Biochemist: Our target is an Abi family protein from Bacillota, possibly just one domain of it: MYRTIKPKLSTKEQIEHLEKKGVKFVLISREEATDYLTKHNNYFKLTAYRKNFQKHPAGKFKGQYIGLDFQMLKDLAIIDMRLR

The starting design is an antibody Fv: VH: EVQLVQSGAEVKKPGASVKVSCKASGYTSTNYIIHWVRQAPGQGLEWIGGILPHSGFAFYRRKFQGRVTMTADTSTSTVYMELSSLRSEDTAVYYCARGDTPIRRRLAYWGQGTLVTVSS VL: DVQVTQSPSSLSASVGDRVTITCRSSQSVSNSNGKYLLSWYLHKPGKAPQLLIYEASKRASGVPDRFSGSGSGTDFTLTISSLQPEDFATYYCQQYGFFPRTFGQGTKVEIK

How does it sit on the target?

Structural biologist: The structures and binding effects, however plausible, are all computed rather than measured. With each chain numbered sequentially, VH CDR-H1 and CDR-H2 cover target N52, F53 and Q54, while CDR-H3 lies against the loop around target G67. VH R105 forms a salt bridge with target D75, and phenylalanines from both chains meet target L76 and I79 on the same helix. VL CDR-L1 reaches target L27 and E32.

Biochemist: The first round combines VH S55T, F59L and I103Y. What happens?

Structural biologist: The calculation strongly disfavors them. Originally, the serine hydrogen-bonds to target N52, the phenylalanine rests on I79, and the isoleucine fits against L27, G67 and D69. A bulky tyrosine might crowd that last site, but the variant cannot be placed reliably, and no single substitution can be blamed.

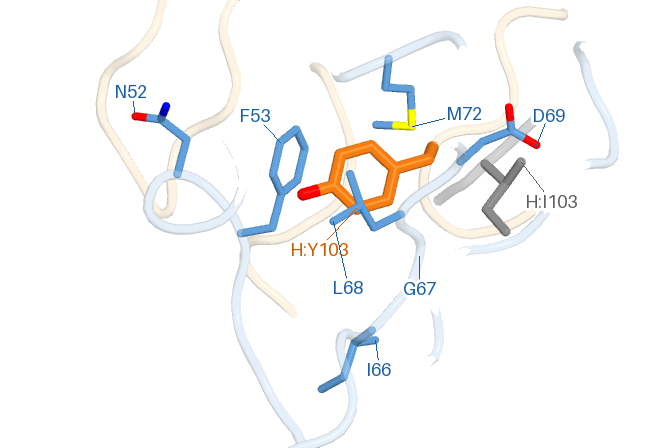
VH I103Y is overlaid on the baseline pose near target G67 and D69, with the old side chain gray, the new one orange and target residues blue. Dashes in these pictures mark polar contacts in a single prediction; the discussion ignores those that don't recur across predictions.

Biochemist: What about VH N31L, H54Y and I103S?

Structural biologist: That variant ranks lower, and its pose is uncertain. VH N31 and H54 both lie against target F53 and Q54, and the asparagine hydrogen-bonds to the backbone of target Q54 and I66. A leucine side chain cannot make those bonds, and serine offers less nonpolar surface than isoleucine, so either loss could matter.

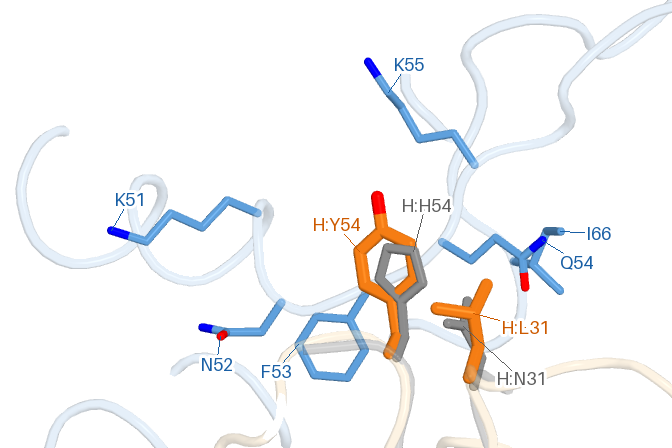
VH N31L and H54Y are overlaid on the baseline pose beside target F53, Q54 and I66.

Biochemist: And VH P102R alone?

Structural biologist: It is predicted to be damaging. The CDR-H3 proline sits against target G67. No dependable pose emerges for arginine, but a long, charged side chain may be hard to accommodate so near the target's backbone.

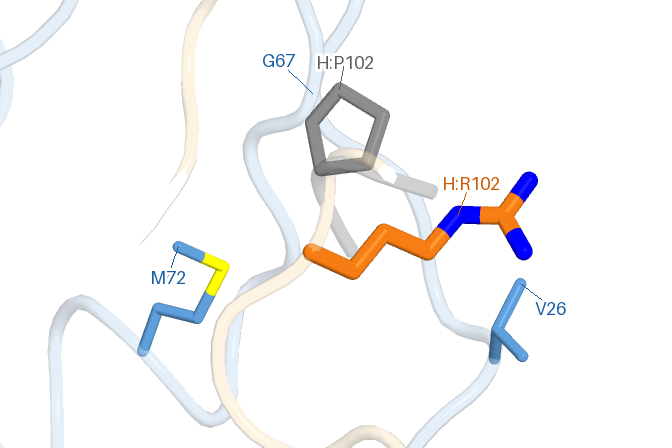
VH P102R is superimposed on the baseline pose near target V26, G67 and M72.

Biochemist: How does VH L52K fare in CDR-H2?

Structural biologist: The modelled interaction gets weaker. Leucine covers target N52 and F53, while the lysine's placement is unresolved. Burying a charge there without an acidic partner would plausibly be costly.

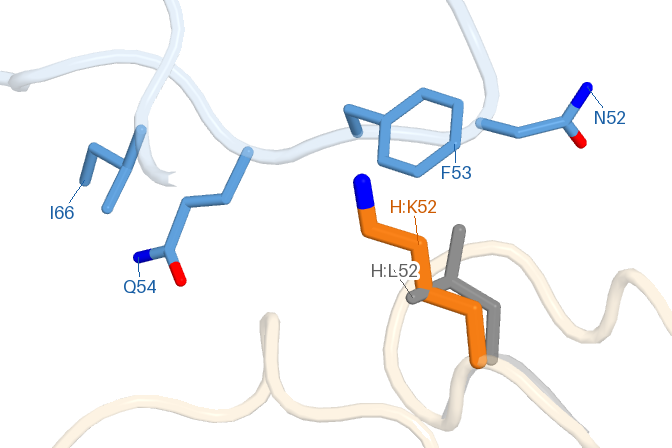
VH L52K appears on the baseline pose beside target N52 and F53.

Biochemist: Next come VH Y32D, S55N and P102R.

Structural biologist: Together they are disfavored by the calculation, with no trustworthy pose. VH Y32 has no persistent target contact, whereas the serine engages target N52 and the proline G67. The arginine already ranks lower alone, so the roles of the other two remain unclear.

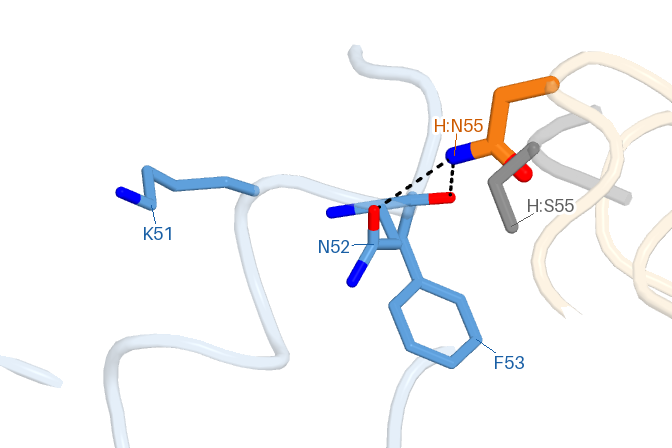
VH S55N is shown with target K51, N52 and F53.

Biochemist: What do VH L52D, F57R and F59Y do?

Structural biologist: They are predicted to be very damaging. The original side chains form a nonpolar surface over target N52, F53, L76 and I79. Introducing charges probably spoils that fit, though the new geometry is too uncertain to tell.

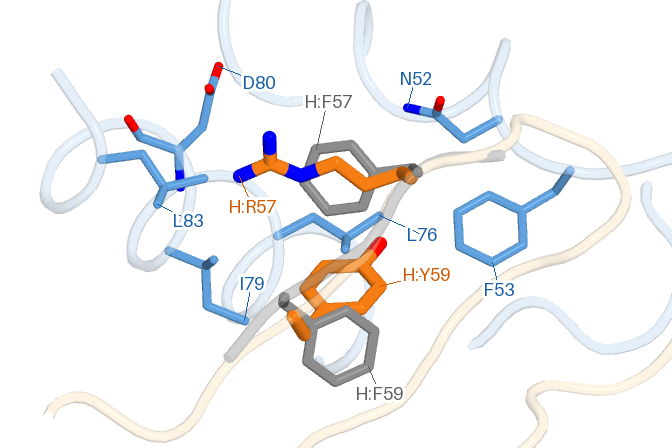
VH F57R and F59Y are overlaid on the baseline pose near target N52, L76 and I79.

Biochemist: And VH F57Y by itself?

Structural biologist: It ranks lower, so the starting design remains the baseline. The phenylalanine lies against target N52 and L76. Tyrosine adds only a hydroxyl, which may lack room or a hydrogen-bond partner, but there is no reliable pose to confirm that.

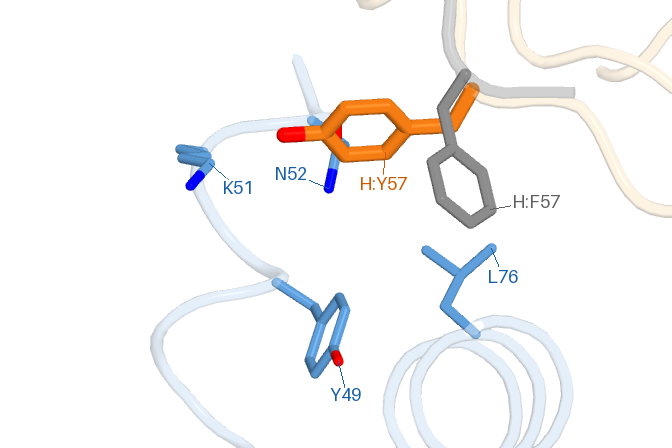
VH F57Y is superimposed on the baseline pose among target Y49, N52 and L76.

Biochemist: On the other chain, what comes of VL N31A?

Structural biologist: It is favored by the calculation and joins the baseline. The CDR-L1 asparagine's hydrogen bond to the target L27 backbone disappears, and alanine makes no lasting contact. Elsewhere, VH F57 reaches target I79, and the VH T30 backbone bonds to target Q54. Perhaps the smaller residue lets the Fv settle more comfortably.

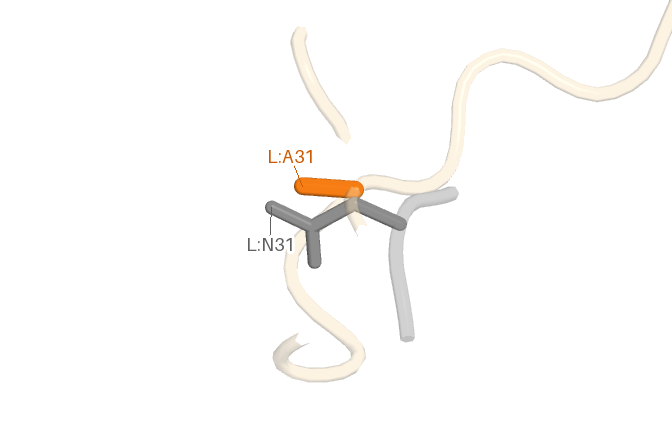
VL N31A is shown with the old binder overlaid on the new pose and no target residue near enough to draw.

Biochemist: Then VH G99A with VL G97R and F98Q?

Structural biologist: The modelled interaction gets much stronger, and all three are carried forward. None of the old residues steadily touches the target. Now, in CDR-L3, VL R97 hydrogen-bonds to target Q71, and VL Q98 grazes target Q71 and D75; VH A99 stays out of contact. The pose shifts, bringing VH I33 onto target M72 and VH W47 onto target I79, while VH T30 loses its bonds to target Q54. Arginine's reach is an attractive explanation, but this round doesn't isolate it.

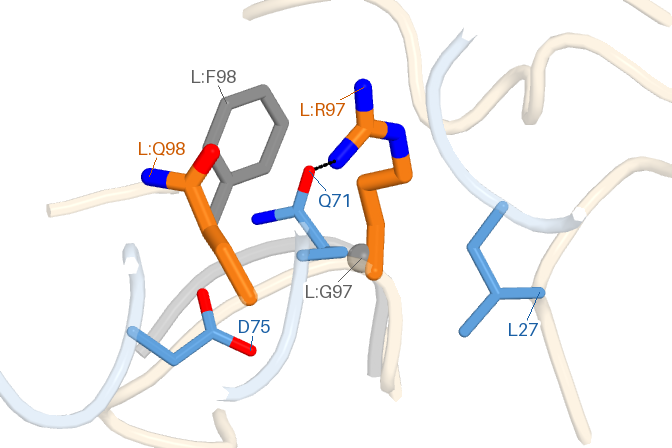
VL G97R and F98Q appear near target L27, Q71 and D75, with the old binder overlaid on the new pose.

Biochemist: What if VL A31N, R97G and Q98F restore the original VL?

Structural biologist: That ranks far lower. The bond to target Q71 vanishes, the restored phenylalanine finds no partner, and asparagine only skims target V26 and L27, whereas alanine in the shifted pose rests on L27. VH I33 and W47 lose their packing too. Evidently VH G99A cannot sustain the predicted gain alone.

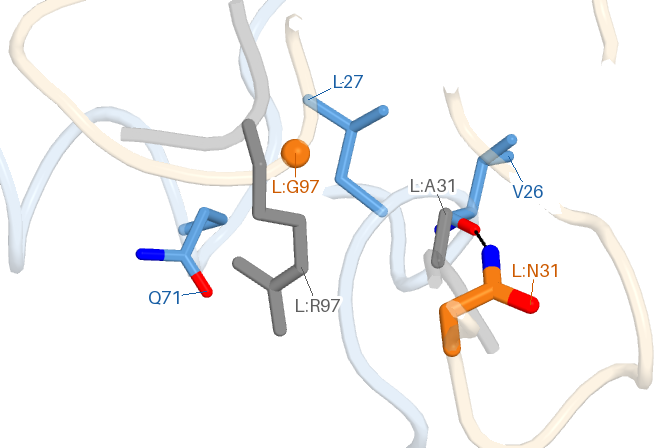
VL A31N and R97G are shown with target V26, L27 and Q71.

Biochemist: How about VH I103L with VL S32E and F99N?

Structural biologist: The set is heavily disfavored by the calculation. In the baseline, VL S32 hydrogen-bonds along the target backbone from V26 to S29; glutamate only brushes target I28 and E32, whose like charge may repel it. VL F99 spans target M72, D75, L76 and I79, but asparagine keeps just I79. Leucine loses the hold of VH I103 on target V26, L27 and G67. Any of these losses could contribute.

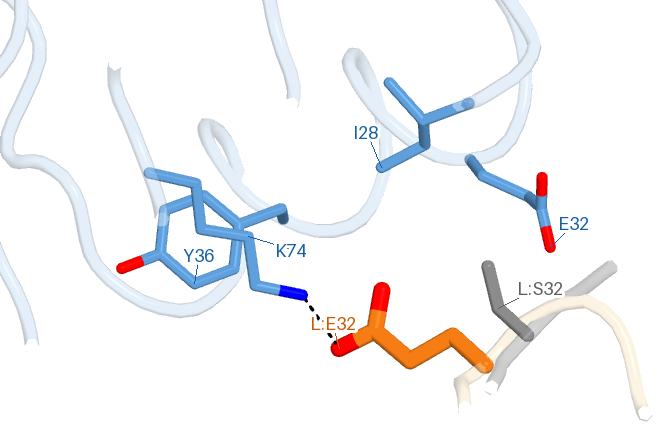
VL S32E appears near target I28 and E32, with the old binder superimposed on the new pose.

Biochemist: What follows from VH H54N, P102L and R104K?

Structural biologist: They are predicted to be advantageous and enter the baseline. Where proline only grazes target G67 and M72, leucine nestles against F53, G67 and L68. Asparagine keeps histidine's contact with target Q54, and neither residue at VH 104 engages steadily. VL R97 also gains a bond to the target L27 backbone. Leucine plausibly fills a nonpolar patch unsuited to the earlier arginine, although the pose has since changed and the credit may be shared.

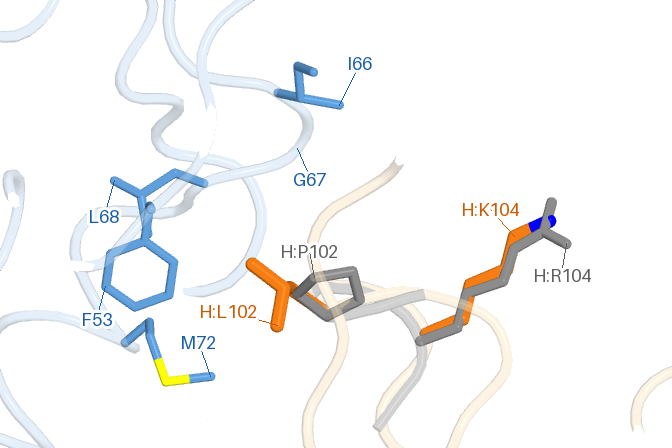
VH P102L and R104K are shown with target F53, G67 and L68.

Biochemist: What does VH S29G do in CDR-H1?

Structural biologist: The ranking is essentially unchanged, so the baseline stays. Neither serine nor glycine holds a target contact, which fits that indifference.

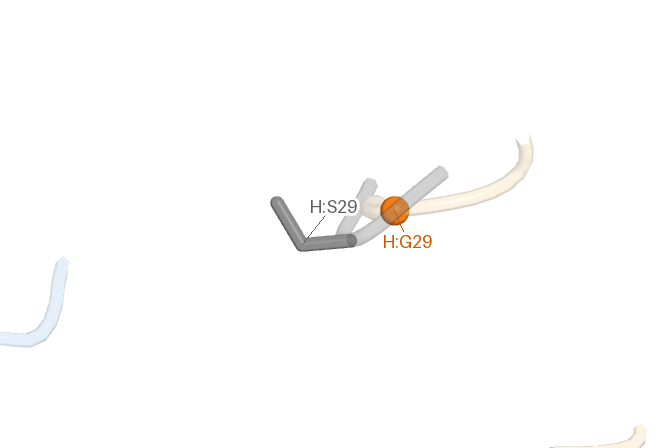
VH S29G is shown with no target residue close enough to draw.

Biochemist: And VH N54L?

Structural biologist: It is predicted to be tolerated, without a gain, and isn't kept. Leucine leans on target Q54 just as asparagine does, suggesting that this contact doesn't require a polar side chain.

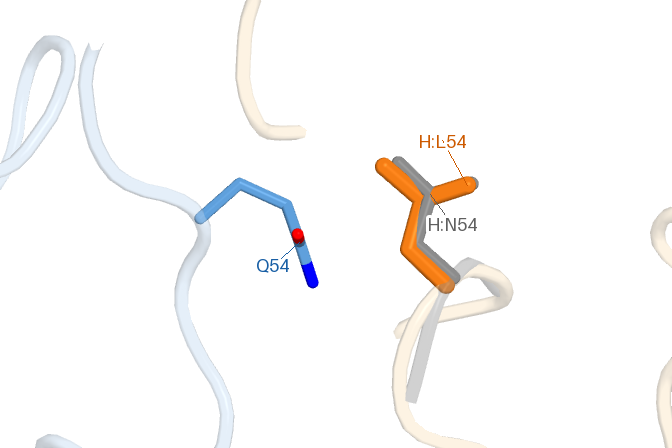
VH N54L appears beside target Q54.

Biochemist: How does VL Q98K compare?

Structural biologist: The modelled interaction stays about as strong, and glutamine remains. Its glancing contacts with target Q71 and D75 disappear, and lysine forms no salt bridge with that aspartate. Those contacts therefore seem to contribute little.

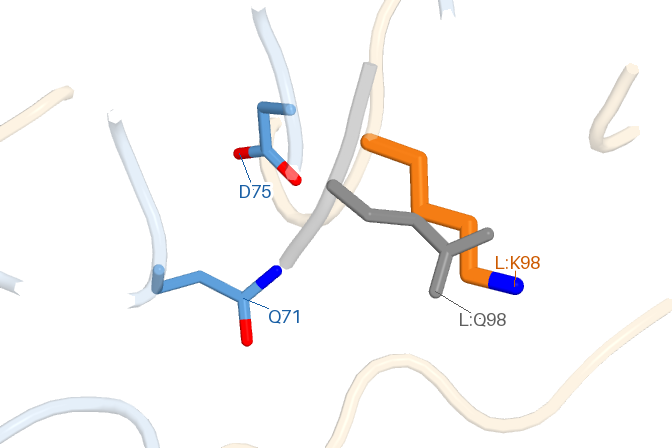
VL Q98K is shown near target Q71 and D75.

Biochemist: What about VH I33V with VL A31G and R97Y?

Structural biologist: The modelled interaction gets much weaker. The shorter valine loses target M72, glycine loses target L27, and tyrosine replaces neither of arginine's bonds, to target Q71 and the L27 backbone. Reach and hydrogen bonding probably both matter, but their shares cannot be separated.

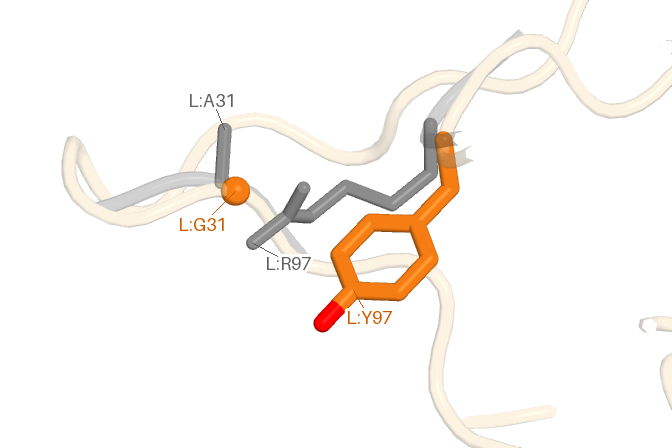
VL R97Y and A31G are shown with the old binder overlaid on the new pose and no target residue within drawing range.

Biochemist: And VH N54L, S55N and R105H together?

Structural biologist: They rank lower. Leucine still meets target Q54, and asparagine preserves serine's bond to the target N52 backbone. Histidine, shorter and mostly neutral, gives up the salt bridge to target D75 and the packing against L27, merely brushing M72. Since VH N54L is tolerated alone, I suspect the lost salt bridge, though VH S55N may contribute.

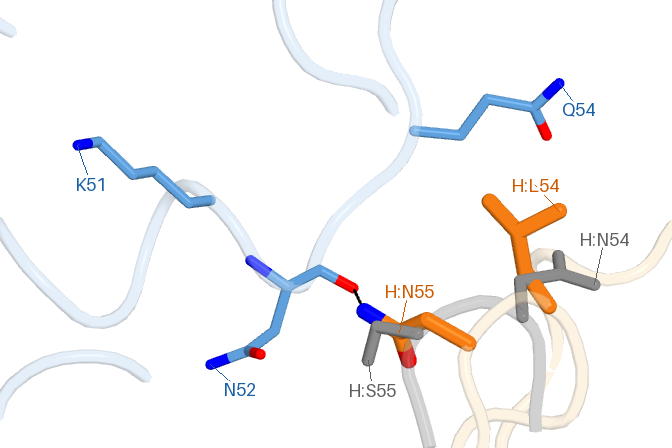
VH S55N and N54L appear with target K51, N52 and Q54.

Biochemist: What happens with VL A31V?

Structural biologist: It ranks about level with the baseline, which keeps alanine. Both side chains rest on target L27, so there seems to be room for valine but no net benefit from its bulk.

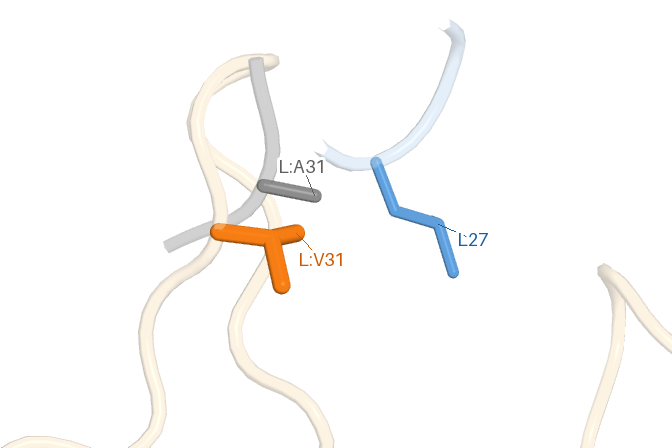
VL A31V is shown beside target L27.

Biochemist: Which design comes out best overall?

Structural biologist: The one carrying VH H54N, G99A, P102L and R104K with VL N31A, G97R and F98Q. It ranks far higher than the start, and its interface is predicted with confidence.

Its sequence is: VH: EVQLVQSGAEVKKPGASVKVSCKASGYTSTNYIIHWVRQAPGQGLEWIGGILPNSGFAFYRRKFQGRVTMTADTSTSTVYMELSSLRSEDTAVYYCARADTLIKRRLAYWGQGTLVTVSS VL: DVQVTQSPSSLSASVGDRVTITCRSSQSVSASNGKYLLSWYLHKPGKAPQLLIYEASKRASGVPDRFSGSGSGTDFTLTISSLQPEDFATYYCQQYRQFPRTFGQGTKVEIK

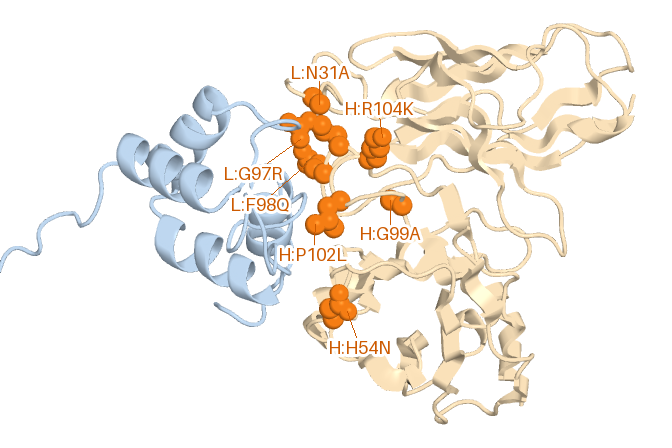
The whole final complex is shown with the target pale blue, the binder pale orange and side chains that differ from the start as orange spheres.

Biochemist: So what does this target want from a binder?

Structural biologist: The predictions favor nonpolar packing supported by well-placed polar bonds. Target M72, L76 and I79 take hydrophobic and aromatic partners: VH I33, W47, F57 and F59, and VL F99. VH L52, L102 and I103 supply aliphatic cover around target F53 and the G67 loop, and alanine or valine at VL 31 suits target L27.

For polar contacts, the favored designs use long arginines, VL R97 reaching target Q71 and the L27 backbone, and VH R105 pairing with target D75. The compact VH N31, VH S55 and VL S32 bond to exposed target backbone. Many of these preferences are inferred from grouped substitutions.

The clearest things to avoid, each disfavored alone in the starting design, are lysine at VH 52, arginine at VH 102 and tyrosine at VH 57. Grouped results also caution against glutamate at VL 32, trimming the hydrophobic contacts or replacing either arginine. VH 29, VH 54 and VL 98 look more permissive, at least for the residues tried there singly.